Biochemist: The target is a core-binding (CB) domain-containing protein from Pseudoalteromonas.

Its sequence: MSYSPFLESVRVELRTKHYSPKTKKSYLYWIKGYILFNDKKYPDEMGNREIERFLNHLAVNRAVSAATQNQALCAIIFLYRFVIKRDIKGLNYSFSKRDIALPTVLSADEAYR

The starting minibinder: SDKEIYKKILKLAKKLFKSNDEKYIEKIMKKIDELVEDKQDDALKNYALLINLKVLQGKINSEEFKKLIKQFIEFLKKKIQ

Structural biologist: Every structure and outcome here is a computed prediction, not a measurement.

Biochemist: Does the binder change K45N give the target a stronger partner than the starting design?

Structural biologist: No, a weaker one is predicted. On binder helix 3, K45 hydrogen-bonds to the backbone of target K17 and lies against H18 and Y19. Asparagine, probably too short to reach them, keeps no lasting contact, and the binder sits differently.

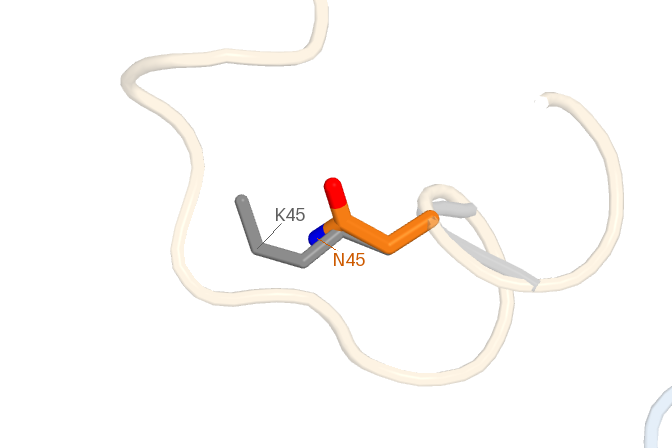
K45N, with the old binder overlaid on the new pose: old side chain gray, new one orange, and no target residue (blue elsewhere) near enough to draw. Each close-up shows one of several predicted models, with close polar atoms joined by dashes; the text goes by what most predictions agree on, which may be fewer bonds.

Biochemist: Is binding worse or better with K39Y, N46H and K67R?

Structural biologist: Predicted to be worse. Binder N46 hydrogen-bonds to target Y27 and Q71; histidine loses both bonds, keeping only the contact with C74. Binder L50 also leaves target L73. Position 39 loses a faint touch on target H18, and 67 engages in neither form. The missing hydrogen bonds are a plausible cause, though not an isolated one.

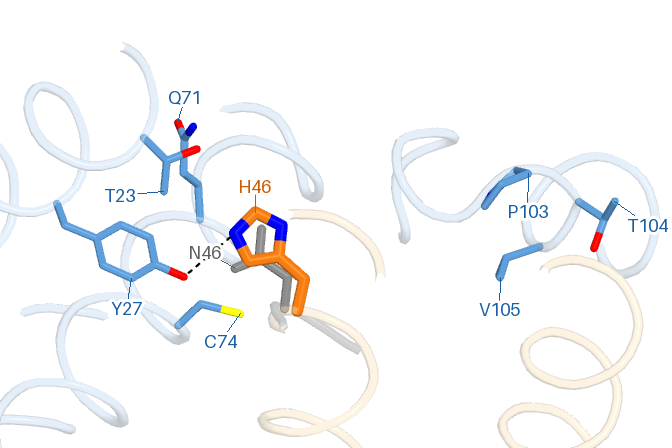
N46H among target residues including Y27, Q71 and C74.

Biochemist: Would D33Q, D42Y and L56V leave binding unaffected?

Structural biologist: No, predicted binding drops sharply. In the running best, binder D33 forms a salt bridge with target R81, D42 hydrogen-bonds to target S20 and T23, and L56 rests on target D87 and K89. The mutant cannot be placed reliably, so its contacts are unknown and no single change can be blamed.

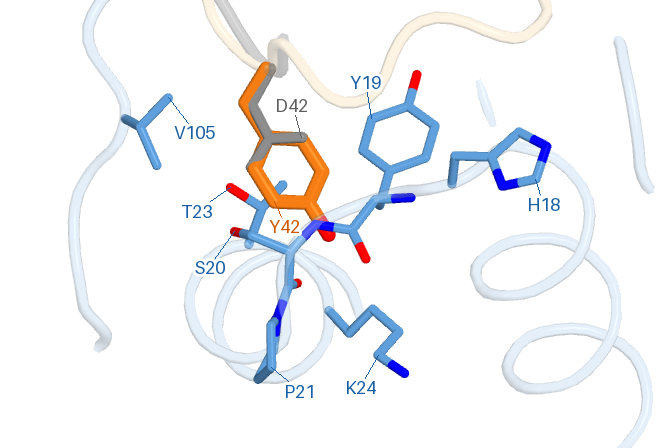
D42Y overlaid on the earlier pose, near target Y19, S20 and T23.

Biochemist: Were the binder to carry Y47F, L50I and L53V, how would it fare?

Structural biologist: Likely far worse than the running best, with no dependable pose. Binder Y47 normally meets target L102 and P103, while the two leucines cover target L73, C74, I77 and I88. All three replacements are hydrophobic, which suggests that greasiness alone is not enough and shape matters.

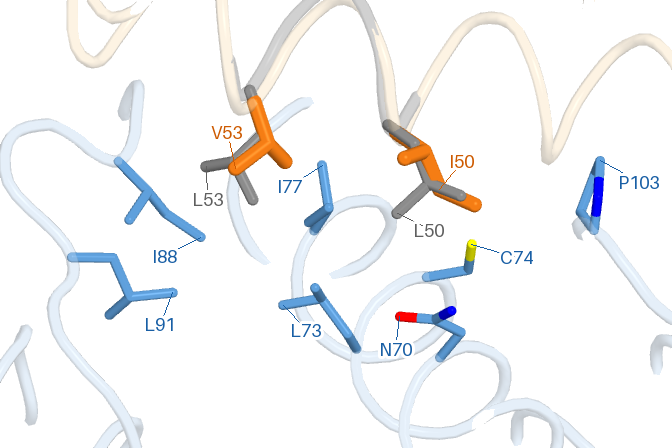
L53V and L50I on the earlier pose, beside target L73, C74, I77 and I88.

Biochemist: What happens to binding with D42H, Y47M and N52E?

Structural biologist: It likely falls a long way, and no convincing complex emerges. The binder gives up the aspartate bonded to target S20 and T23 and the ring lying on target L102 and P103. Its N52 only grazes target R81; a glutamate might pair with that arginine, but it does not rescue this combination.

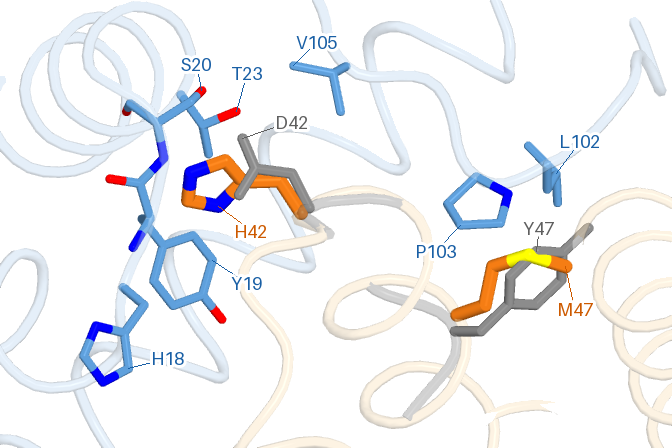
D42H and Y47M on the earlier pose, with target S20, T23, L102 and P103.

Biochemist: Do K39Y, L50A and K67Y make a stronger partner?

Structural biologist: No, a weaker one in the prediction, and differently placed. Binder L50 sits against target L73 and C74, whereas none of the new side chains holds a contact. Alanine probably leaves that hydrophobic patch underfilled, although the other changes may contribute.

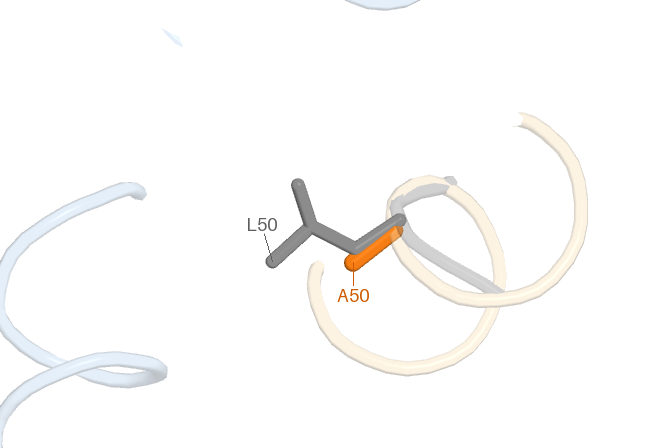
L50A, with the old binder overlaid on the new pose and no target residue in range.

Biochemist: Is binding worse or better with K45E?

Structural biologist: Far worse, as modelled, with no trustworthy placement. Lysine donates a hydrogen bond to the backbone of target K17, which negatively charged glutamate cannot do. Together with K45N, this suggests the site prefers a long, positively charged donor.

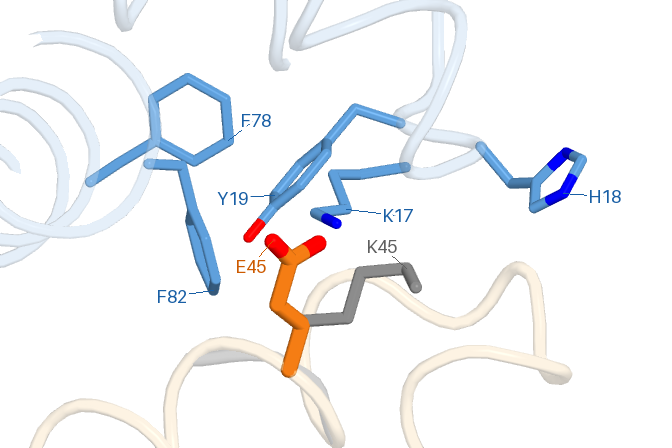
K45E on the earlier pose, near target K17, H18 and Y19.

Biochemist: Is it true that D42Y alone would leave binding unaffected?

Structural biologist: Yes, predicted binding is essentially unaffected. Tyrosine trades the hydrogen bonds to target S20 and T23 for one to S26, and leans on T23 and Y27. The binder shifts, gaining contacts with target Y27, R81 and F95 while losing others with L73 and L91. These seem to cancel, and the starting design remains the running best.

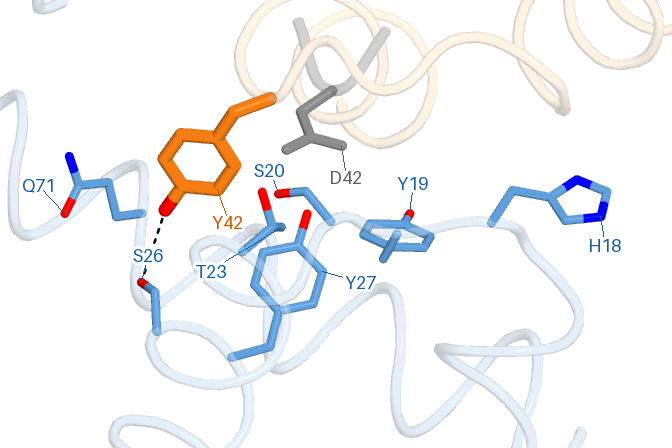
D42Y with target S20, T23, S26 and Y27.

Biochemist: How would a binder carrying K45T, Y47E and Q57M fare?

Structural biologist: Likely far worse, and its position is uncertain. Besides losing the lysine that bonds to target K17, it puts a charge where tyrosine meets the nonpolar target residues L102 and P103. Methionine also cannot reproduce the hydrogen bond from binder Q57 to the backbone of target L91. Any of these could hurt.

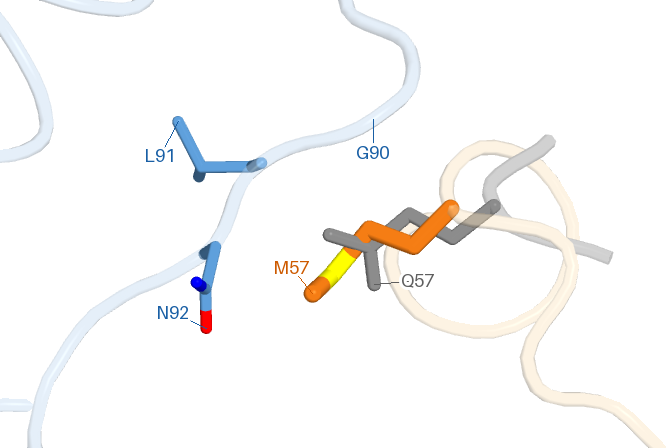
Q57M beside target G90, L91 and N92.

Biochemist: What happens with L50I by itself?

Structural biologist: Binding likely goes down steeply, and no reliable pose remains. Isoleucine is as large as leucine but branches closer to the backbone, so I infer that the surface at target L73 and C74 is particular about shape.

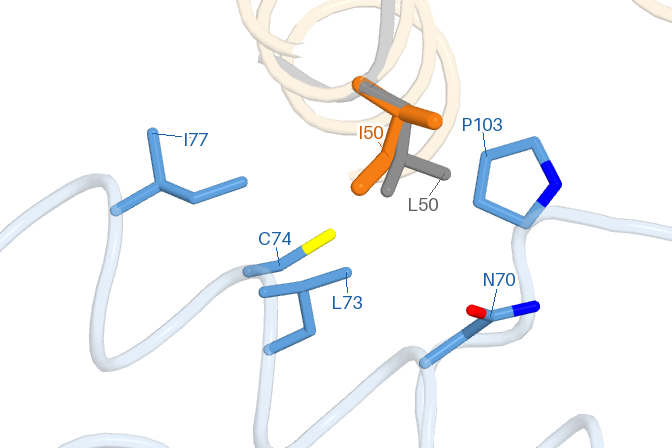
L50I on the earlier pose, with target L73, C74 and I77.

Biochemist: Do D33N, K54L and N61K give the target a stronger partner?

Structural biologist: Yes, a stronger one is predicted, and it becomes the running best. Binder K54 has no stable contact, but leucine there settles against target F95. Binder E64 also gains contact with F95 and a hydrogen bond to the backbone of target S96, and binder E37 now lies against target K17. Position 33 gives up its salt bridge and merely brushes target R81, while 61 stays unengaged. Covering the aromatic ring of F95 is an attractive explanation, but the three changes come together.

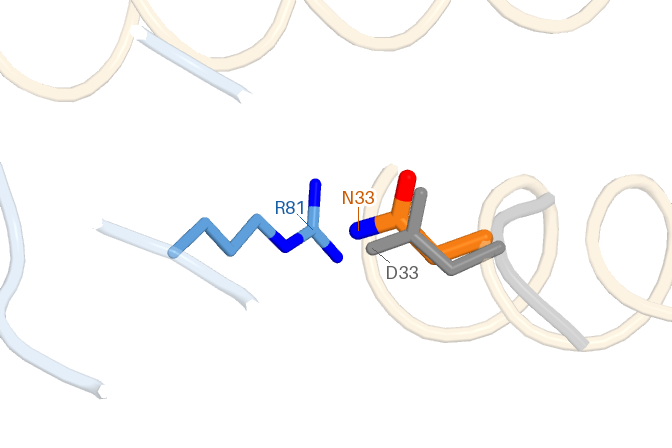
D33N beside target R81.

Biochemist: On that new background, is binding worse or better with K45Y, Y47F and L50A?

Structural biologist: Far worse, by prediction, in a different pose. Binder position 45 abandons target K17, H18 and Y19 to hydrogen-bond with target Q71. Position 47 only skims target P103, and 50 moves from target L73 and C74 to I100. The new contacts apparently cannot replace the old.

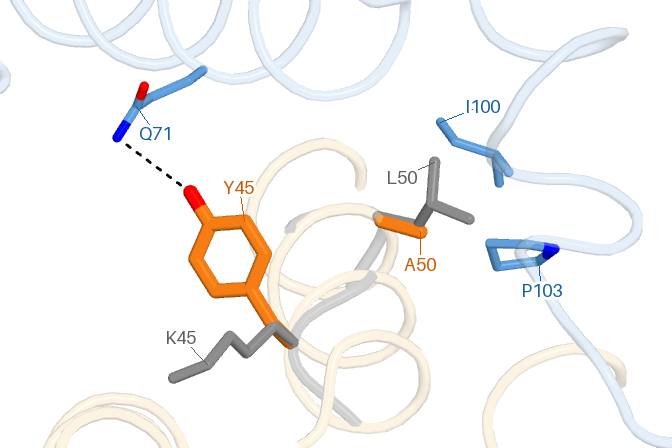
L50A and K45Y near target Q71, I100 and P103, with the old binder overlaid on the new pose.

Biochemist: Would N52D, Q57R and Q71N in the binder leave binding unaffected?

Structural biologist: No, it is expected to drop. Binder D52 gains a salt bridge with target R81, and position 71 still touches target L102. However, Q57 hydrogen-bonds to the target backbone at I88, G90 and L91, whereas arginine bonds at L91 and Y93, and binder E64 loses its bond to target S96. Glutamine may fit that loop better; an added salt bridge guarantees no net gain.

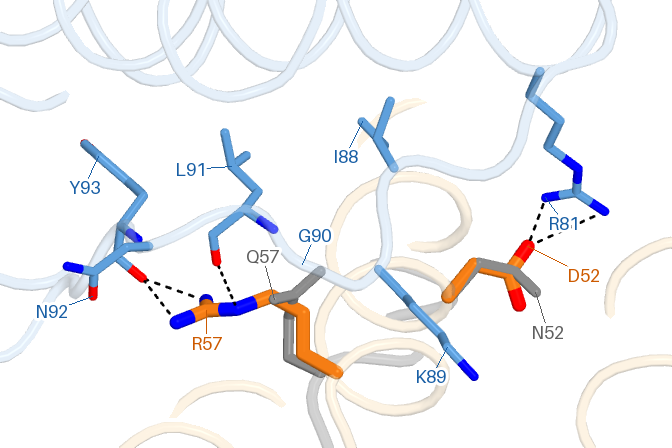
Q57R and N52D with target R81 and the stretch from I88 to Y93.

Biochemist: Were the binder to carry F65L, how would it compare?

Structural biologist: Likely worse than the running best. Neither residue at this helix 4 position makes a lasting target contact, but neighbouring E64 loses its hydrogen bond to target S96. The phenylalanine may help hold that end of the helix in place.

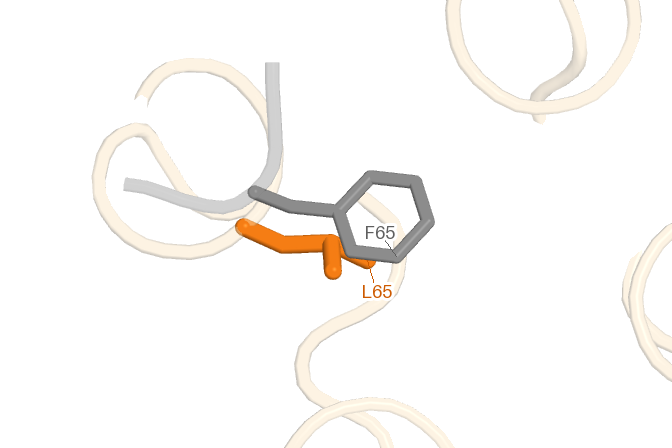
F65L, with no target residue close enough to draw.

Biochemist: What happens to binding in the F75L mutant?

Structural biologist: It likely goes up, making this the running best. Position 75 is also on binder helix 4, and neither side chain steadily touches the target, so the contacts do not explain the gain.

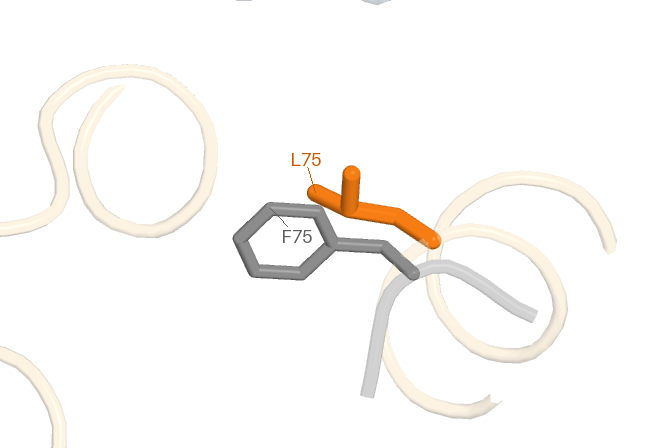
F75L, with no target residue in range.

Biochemist: Does adding K39M make a stronger partner?

Structural biologist: No, the prediction is a weaker one. This binder loop lysine only brushes target H18, and methionine holds no contact. The pose shifts and binder E64 loses its bond to target S96, so the effect may be indirect.

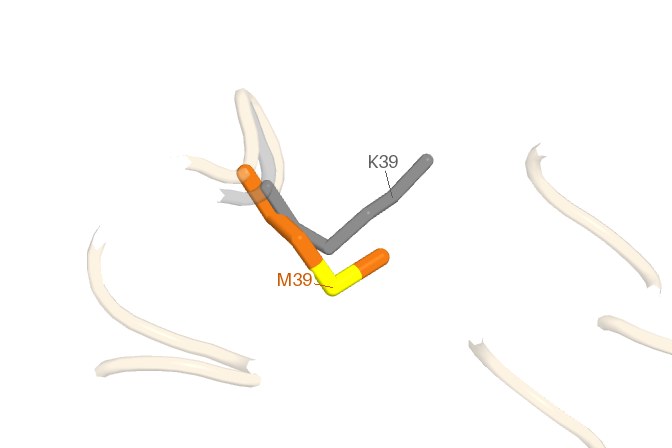
K39M, with the old binder overlaid on the new pose and no target residue nearby.

Biochemist: Is binding worse or better when K39M comes with S62T and I69L?

Structural biologist: Computed to be far worse. The faint touch on target H18 disappears again, while binder positions 62, in a loop, and 69, on helix 4, have no stable target contact before or after. The binder sits differently, for reasons these contacts do not reveal.

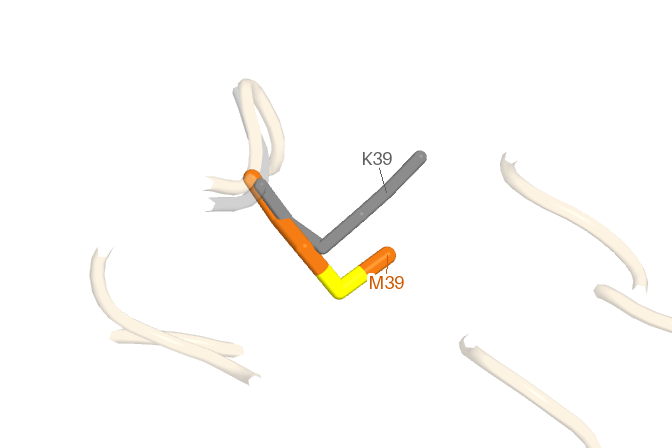
K39M in the triple mutant, with the old binder overlaid on the new pose and no target residue in range.

Biochemist: Is it true that N46Q would leave binding unaffected?

Structural biologist: No, predicted binding drops greatly. Binder N46 hydrogen-bonds to target Y27 and Q71 while nestling against C74 and P103. Glutamine, in a different pose, just grazes target A66 and L102. It offers the same amide one carbon farther out, so precise reach seems to matter, consistent with histidine also losing those bonds.

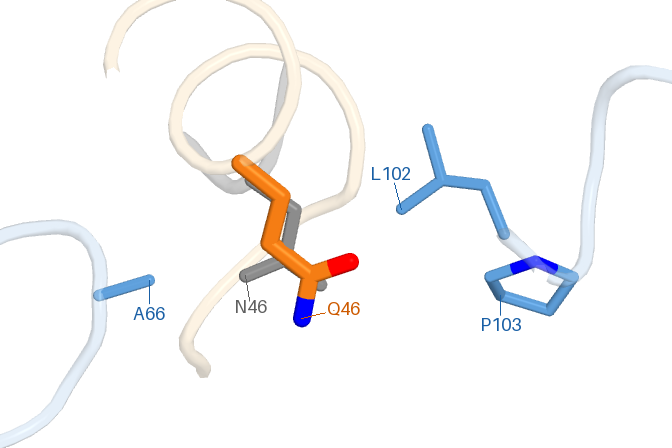
N46Q near target A66, L102 and P103, with the old binder overlaid on the new pose.

Biochemist: Which design is best overall?

Structural biologist: The one carrying D33N, K54L, N61K and F75L. It is predicted to bind far better than the start, with a confidently modelled interface.

Its sequence: SDKEIYKKILKLAKKLFKSNDEKYIEKIMKKINELVEDKQDDALKNYALLINLLVLQGKIKSEEFKKLIKQFIELLKKKIQ

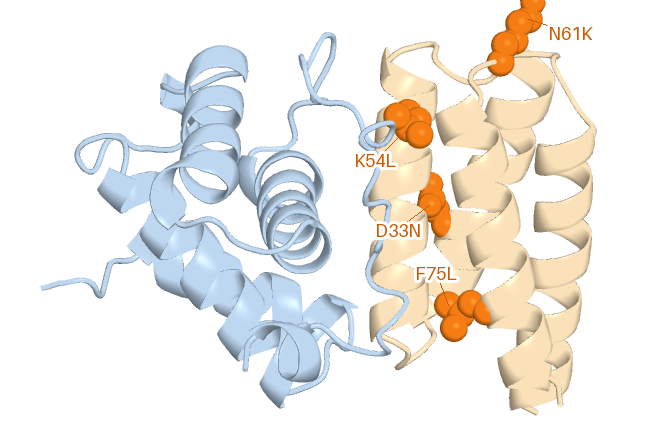
The whole final complex, with the target pale blue, the binder pale orange and the side chains that differ from the start as orange spheres.

Biochemist: What does this target want from a binder?

Structural biologist: The predictions favor a hydrophobic face on binder helix 3, with L49, L50 and L53 covering target L73, C74, I77 and I88, Y47 against target L102, and L54 reaching target F95. Polar anchors flank it: lysine at 45 for the backbone of target K17, asparagine at 46 for target Y27 and Q71, and probably glutamine at 57 for the target loop around L91. Helix 4 adds E64 against target F95 and S96, and does better with leucine at 75. Position 42 accepts either aspartate or tyrosine.

They disfavor isoleucine at 50, a longer amide at 46, and a short or acidic residue at 45. They also favor keeping binder K39 and F65, even though neither makes much contact with the target.